Reading the Binding Site on a Ribonuclease P Protein, One Edit at a Time

The target is the protein component of ribonuclease P from the Terrabacteria group.

Target sequence: MKHFNSIKKNRDFQEVYQNGRSLANKLLVMYIKKTDRPETRIGISVSRKVGNSVVRHRITRLIRESFRLHEDMVETGLDIVVVVRAAAKEENYKTIESAYLHLCGLHNILKKESK

Starting design, a minibinder of 71 residues: GIKRLYNEIKAAKKKGKDIEGMLRTLLKMLVEAEGMDLKTAKKMLLEVALNADSAELMEAAFDAIVAVDNQ

Co-folded model of the target and the binder:
Amino acid sequence: MKHFNSIKKNRDFQEVYQNGRSLANKLLVMYIKKTDRPETRIGISVSRKVGNSVVRHRITRLIRESFRLHEDMVETGLDIVVVVRAAAKEENYKTIESAYLHLCGLHNILKKESK
Amino acid sequence: GIKRLYNEIKAAKKKGKDIEGMLRTLLKMLVEAEGMDLKTAKKMLLEVALNADSAELMEAAFDAIVAVDNQ
Repeated sequence: MKHFNSIKKNRDFQEVYQNGRSLANKLLVMYIKKTDRPETRIGISVSRKVGNSVVRHRITRLIRESFRLHEDMVETGLDIVVVVRAAAKEENYKTIESAYLHLCGLHNILKKESK
Repeated sequence: GIKRLYNEIKAAKKKGKDIEGMLRTLLKMLVEAEGMDLKTAKKMLLEVALNADSAELMEAAFDAIVAVDNQ
């Protein structure tokens, strides 16, 4: 079982929010900051205004799974913070995955296949 | 101005007072501001987003943050 690289400290979330760049679609906001570390980490923020704890844990799991399954496709050395928007509340895995990958593409952090 | 309102919001938050109206005013002022330091504006917008009680205000603040980053 592979260790999941997550951002845990509030200070690290704040660093990405303040000094990273951000793009959004209807479902998610994605912040990205380059770091000196070799591994890419993900932090996931879901406001209580999106839903109760069951809803928030569900959406968090869907985004973690999207990150995990596509980790080899994403550039290394990044801190990524994904903020969940209210419209994501009831969306299924395929829709969340598509929204996540869409933002990765917009940020131009997908690895090139031609290596 | 903006800085005074921001400080009043922080004080009211410490006292546990309802700050939703002040957050809405701060958001409006930040959106309409000209020449404000973008990192400072983003910091204040983030305060709005994280402390909003309504999803609508939270979303408006995040929209504003993204707009700042896309300039």

The structures and the changes in binding described here are all computed; none has been measured.

1. What happens if a proline goes into helix 3 of the binder, at a position close to the target? The edit is Leu50Pro. In the starting design, which is the first working design, Leu50 makes only slight contact with the target's Gln14. The edit is predicted to be harmful, and the working design stays as it was. The model can't place Pro50 against the target with any confidence. A likely reason is that proline tends to disrupt a helix, which could cost more than the small contact at stake.

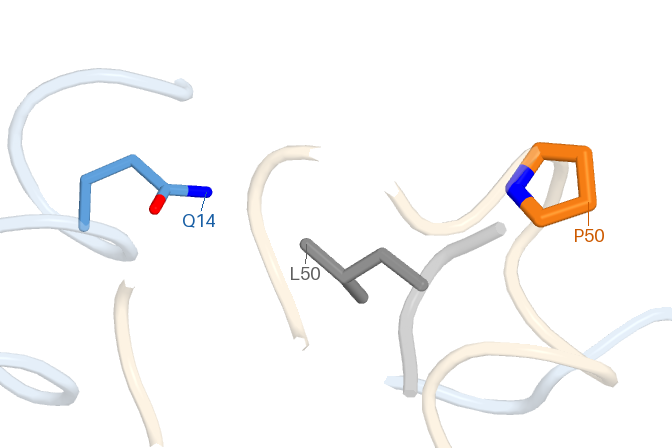
Leu50Pro modelled onto the earlier design's pose, near the target's Gln14, with the old side chain in gray, the new one in orange and the target in blue. These views use one predicted model apiece and draw its polar contacts as dashes; some don't hold up in repeat predictions, and the text doesn't count them.

2. Can two side chains on helix 4 be made larger where they meet the target's strands? The edits are Phe62Trp and Val66Leu. Phe62 lies against the target's Val83, and Val66 rests on Leu23 and Ala24. Together the edits are disfavored by the calculation, so neither is kept. Neither new side chain gets a reliable position in the model. Both edits add bulk to a greasy contact, and there may be too little room for it, but the pair can't show which edit does the damage.

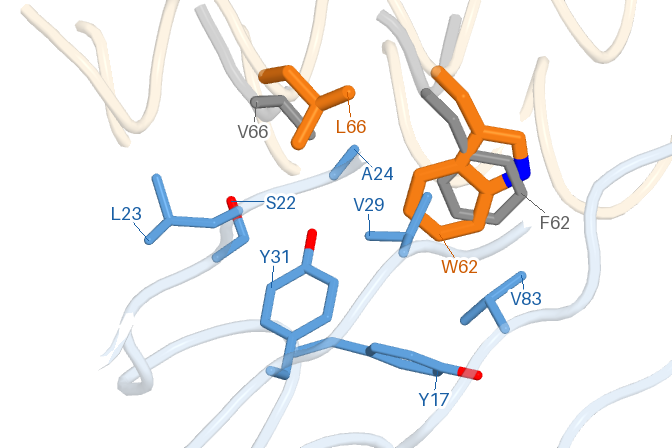
Phe62Trp and Val66Leu, drawn with target residues including Leu23, Ala24, Tyr31 and Val83.

3. Would a negative charge near a target lysine help? The edit is Ala55Glu, on helix 4, where the small Ala55 only grazes the target's Lys49 and Ala86. Predicted affinity is lower, and alanine stays. The model offers no dependable placement for Glu55. Opposite charges attract, so glutamate's charge near Lys49 doesn't explain the loss. Its size might, since it is much larger than alanine.

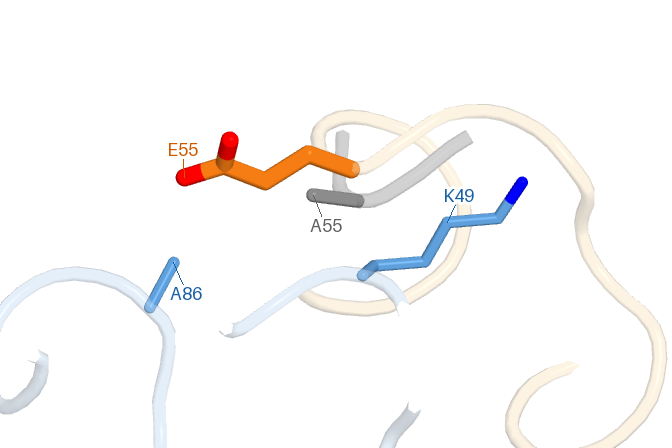
Ala55Glu, drawn with the target's Lys49 and Ala86.

4. What if two helix 4 side chains are trimmed slightly and their chemistry is kept? The edits are Glu59Asp and Ile65Val. Glu59 lies along the target's Arg85, forms a salt bridge with it, and hydrogen-bonds to the backbone of Ala86. Ile65 packs against Tyr31. The pair is predicted to be helpful, and both edits are carried forward. Asp59 keeps the salt bridge, though its other contacts no longer appear, and Val65 still covers Tyr31. Nearby, the binder's Ala55 now rests on Lys49. These contacts don't clearly explain the gain, and the two edits aren't separated.

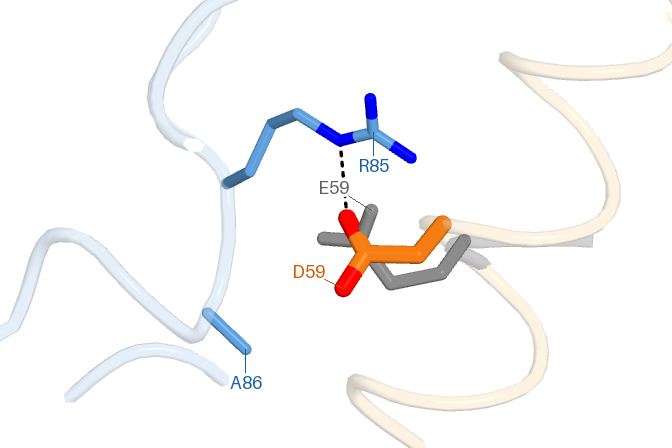
Glu59Asp, drawn with the target's Arg85 and Ala86.

5. Does position 62 need a purely greasy ring, or can the ring be polar? The edit is Phe62His. In the working design, Phe62 sits among the target's Val29, Tyr31 and Val83. Histidine is strongly favored by the calculation, with much higher predicted affinity, and it joins the working design. His62 touches the same three residues and adds a hydrogen bond to Tyr31. That bond is a plausible source of the gain, since phenylalanine's side chain can't form one. Other contacts appear as well: Leu46 reaches Tyr31, Asp59 packs along Arg85, and Val66 meets Ser22.

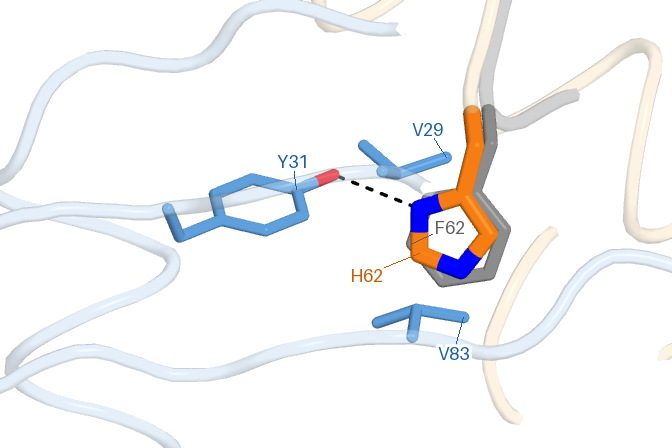
Phe62His, drawn with the target's Val29, Tyr31 and Val83.

6. Does position 59 need its charge, or would a small polar side chain do? The edit is Asp59Thr. Asp59 now packs on the target's Arg85, forms a salt bridge with it, and hydrogen-bonds to the backbone of Ala86. Predicted affinity is much lower with threonine, so aspartate stays. Thr59 has no trustworthy position in the model. The simplest explanation is charge: threonine has none, so it can't form a salt bridge with Arg85.

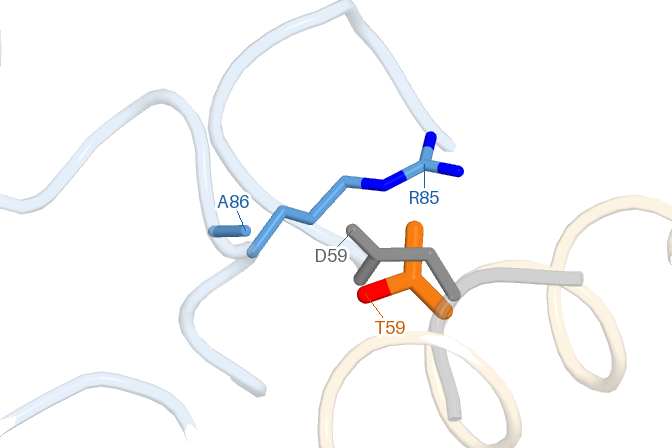
Asp59Thr modelled onto the earlier design's pose, beside the target's Arg85 and Ala86.

7. How do two more acids on helix 4 respond to change, one lengthened and the other reversed in charge? The edits are Asp63Glu and Asp69Arg. Asp63 forms a salt bridge with the target's Arg85. Asp69 hydrogen-bonds to Ser22, at both its side chain and its backbone. The pair is predicted to be very harmful, and both aspartates remain. The model settles on no clear contacts for either new residue. Glu63 keeps its negative charge while Arg69 reverses one, which makes Arg69 the likelier culprit, but this design alone can't prove it.

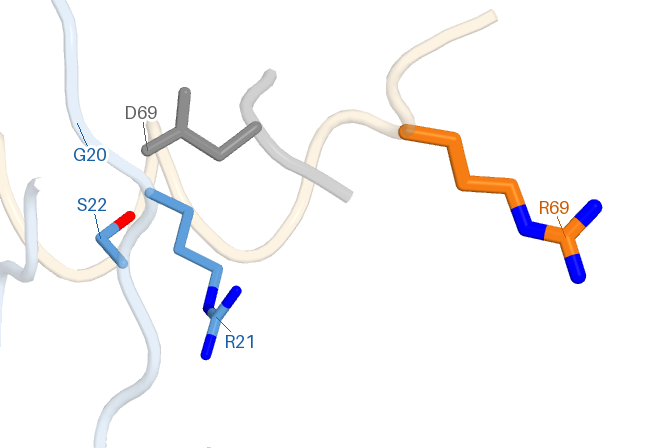
Asp69Arg modelled onto the earlier design's pose, near the target's Gly20, Arg21 and Ser22.

8. Can position 62 go back to a greasy side chain, this time without a ring, while a lysine on helix 3 loses its charge? The edits are Lys39Gln and His62Leu. Lys39 packs on the target's Gln18 and hydrogen-bonds to it through its own backbone. His62 touches Val29, Tyr31 and Val83 and hydrogen-bonds to Tyr31. The calculation strongly disfavors the pair, and the working design is unchanged. Gln39 still packs on Gln18 but loses the backbone bond. Leu62 keeps the two valines and loses Tyr31. The binder's Lys42 also gives up several contacts around Tyr17 and Gln18, while Met58 gains Val50, Arg85 and Ala86. Leucine's inability to hydrogen-bond to Tyr31 may be part of the loss, though Lys39Gln could contribute too.

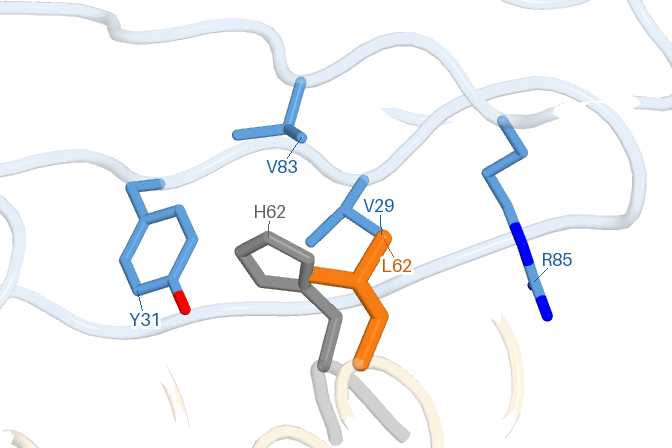
His62Leu, drawn with the target's Val29, Tyr31, Val83 and Arg85.

9. What if the same leucine comes with a different partner? The edits are Asp53Glu and His62Leu. Asp53, in the loop before helix 4, makes only light contact with the target's Lys49, while His62 has the contacts just described. Predicted affinity is again much lower, and neither edit is kept. Glu53 gains a hydrogen bond from its backbone to Lys49, and Met58 and Val66 pick up some packing. Leu62 loses Tyr31 once more, and the bonds from Lys39 to Gln18 and from Lys42 to the backbone of Tyr17 and Gln18 disappear. His62Leu is common to both poor designs, which points toward it, but it is never tried alone.

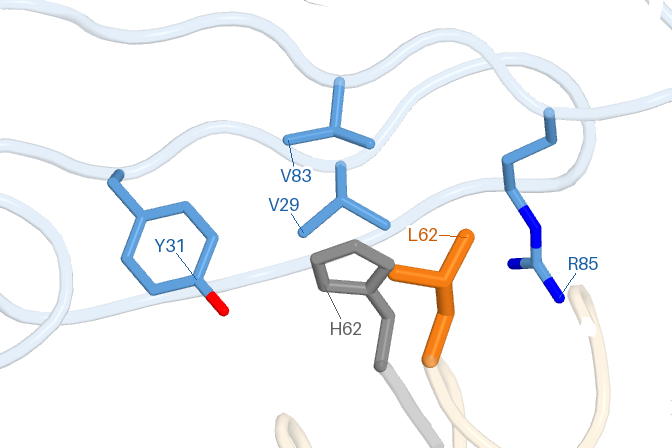
His62Leu in the design that also carries Asp53Glu, drawn with the target's Val29, Tyr31, Val83 and Arg85.

10. Could a greasy side chain replace a lysine in the middle of helix 3? The edit is Lys42Ile. Lys42 packs on the target's Gln18, and its side chain hydrogen-bonds to the backbone of Tyr17, Gln18 and Gly20. The edit is predicted to be very harmful, and lysine stays. No convincing placement emerges for Ile42. Isoleucine's side chain can't form hydrogen bonds, so this stretch of target backbone would probably lose its partner.

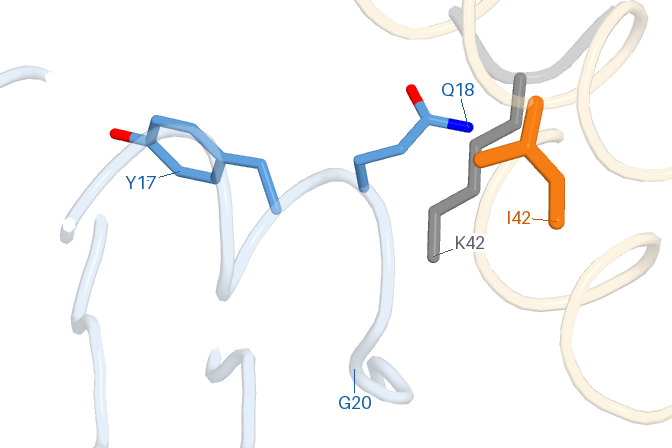
Lys42Ile modelled onto the earlier design's pose, near the target's Tyr17, Gln18 and Gly20.

11. Is the charge reversal at position 69 harmful by itself? The edit is Asp69Arg, now without a partner. Asp69 still hydrogen-bonds to the side chain and backbone of the target's Ser22. Arginine is strongly disfavored by the calculation, so aspartate remains. This shows that Asp69Arg is enough to cause a large predicted loss, while the effect of Asp63Glu stays unknown. Arg69 has no well-defined contacts in the model. One likely problem is repulsion, because the target's own Arg21 is next to Ser22.

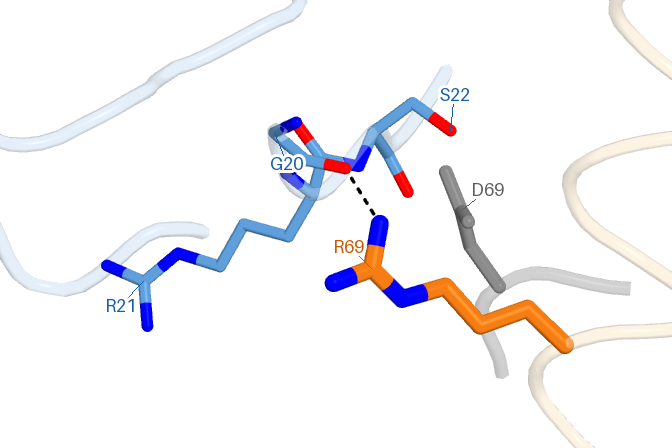
Asp69Arg as a lone edit, drawn with the target's Gly20, Arg21 and Ser22.

12. Can position 50 be polar if the helix is left undisturbed? The edit is Leu50Gln. In the working design, Leu50 packs on the target's Tyr17. Predicted affinity is much lower with glutamine, and leucine stays. Gln50 holds no steady contact with the target. Nearby, Lys39 loses its backbone bond to Gln18, Lys42 its bond to the backbone of Gly20, and Leu46 its packing on Tyr31, while Lys39 and Lys43 gain minor packing. A polar side chain is probably a poorer match than leucine for the ring of Tyr17.

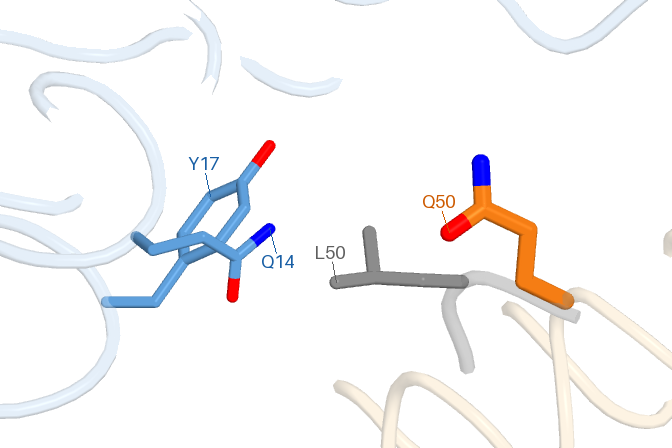
Leu50Gln, drawn with the target's Gln14 and Tyr17.

13. Would more greasy surface on helix 4 make up for a lost charge? The edits are Ala55Val and Asp63Trp. Ala55 packs on the target's Lys49, and Asp63 forms a salt bridge with Arg85. The pair is predicted to be harmful, and neither edit is kept. Val55 covers Ala86 as well as Lys49, and Trp63 turns to Ala24. However, the salt bridges to Arg85 from positions 59 and 63 are both gone, as are Leu50's packing on Tyr17 and His62's on Val29. Tryptophan has no charge to offer Arg85, which may account for part of the loss, but Ala55Val isn't cleared.

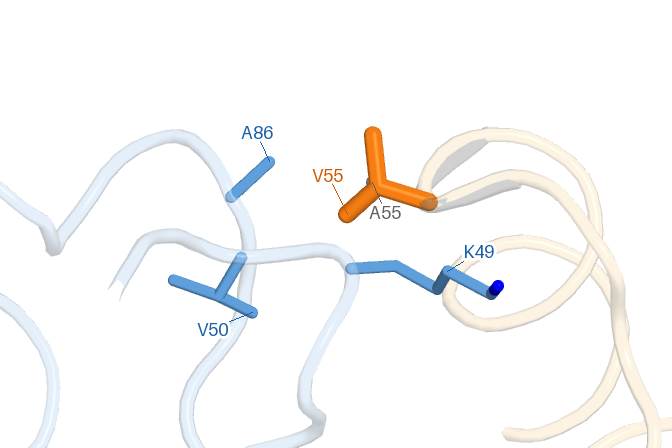
Ala55Val, drawn with the target's Lys49, Val50 and Ala86.

14. Can an edit far from the target matter? The edit is Gly21Pro, on helix 2, where Gly21 has no steady contact with the target. It is favored by the calculation, and Pro21 joins the working design. Pro21 doesn't touch the target either, and the only new contact is Asp53 packing on Lys49. Proline is more rigid than glycine, so it may help hold the binder in shape, though the contacts can't confirm this.

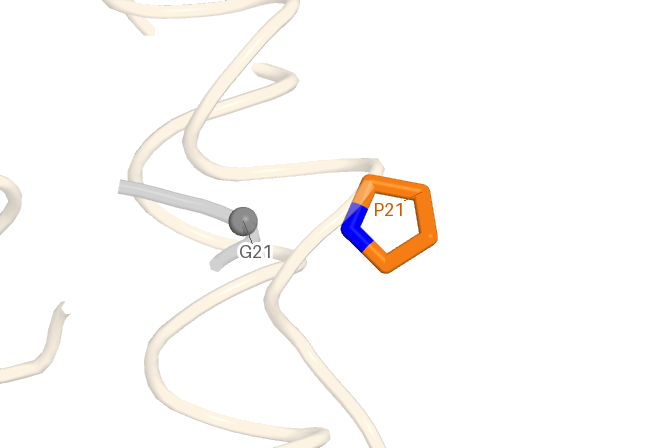
Gly21Pro, with the old binder laid onto the new pose and no target residue close enough to be drawn.

15. If position 69 needs an acid, will a longer one do? The edit is Asp69Glu. Asp69 hydrogen-bonds to the target's Ser22 through both side chain and backbone. Predicted affinity is lower, and aspartate stays. Yet Glu69 keeps both bonds and adds packing on Arg21, while Asp53 exchanges its packing on Lys49 for a salt bridge. The contacts therefore don't explain the result. The extra length may simply fit less well.

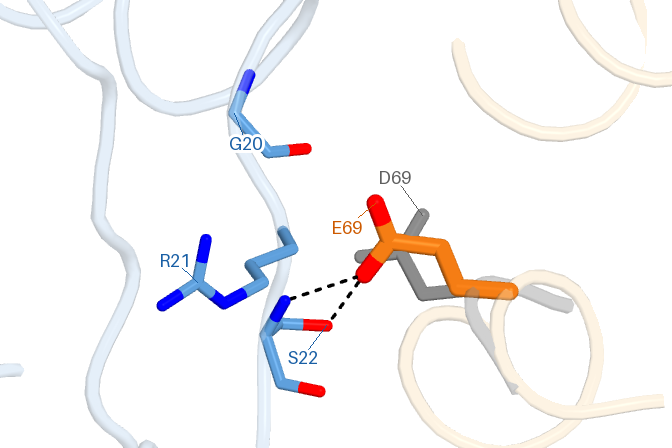
Asp69Glu, drawn with the target's Gly20, Arg21 and Ser22.

16. Does it matter which positive side chain sits at position 43? The edit is Lys43Arg, on helix 3, where Lys43 just brushes the target's Gln18. The edit is predicted to be harmless, with essentially no change, and the working design keeps its lysine. Arg43 makes the same faint contact. With the charge preserved and so little contact at stake, a neutral result is unsurprising.

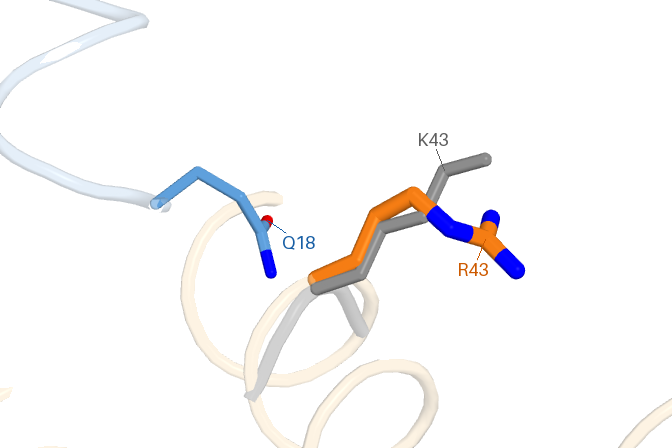
Lys43Arg, drawn with the target's Gln18.

The best design overall is therefore the one that gained Gly21Pro. It differs from the start by Gly21Pro, Glu59Asp, Phe62His and Ile65Val, and its predicted affinity is far higher than that of the starting design.

Final design: GIKRLYNEIKAAKKKGKDIEPMLRTLLKMLVEAEGMDLKTAKKMLLEVALNADSAELMDAAHDAVVAVDNQ

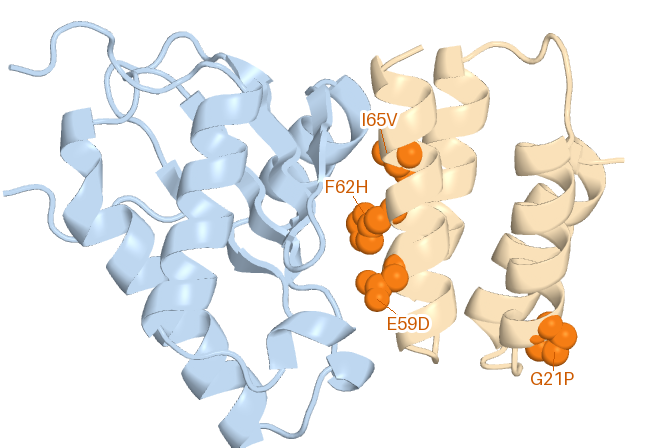
The whole final complex, with the target in pale blue, the binder in pale orange and the side chains that differ from the start as orange spheres.

What does this target want from a binder? The predictions favor a helix 3 that pairs a lysine with leucines. Lys42 serves the backbone of Tyr17, Gln18 and Gly20, and isoleucine can't replace it. Leu46 and Leu50 cover the tyrosines, and at position 50 both proline and glutamine are disfavored.

On helix 4, the predictions favor acids facing Arg85. Position 59 works as glutamate or aspartate but not as threonine. Asp63 also pairs with Arg85, though its replacements were only tried alongside other edits. Position 69, beside Ser22, is stricter: aspartate is preferred, glutamate is worse and arginine much worse.

Between these acids, position 62 favors a ring that can also hydrogen-bond to Tyr31, as histidine does. Leucine and tryptophan did poorly there, but always with a partner edit. Val65 and Val66 supply modest greasy contacts with the strands, and the larger Leu66 appeared only in a losing pair. Position 55 seems best kept small: glutamate is disfavored alone, and valine only as part of a pair.

The things to avoid are losing the negative charge that faces Arg85, placing a positive charge beside Ser22 and Arg21, and giving up Lys42's hydrogen bonds. Position 43 tolerates a swap between lysine and arginine. Position 21 shows that a residue outside the interface can still improve the predicted result.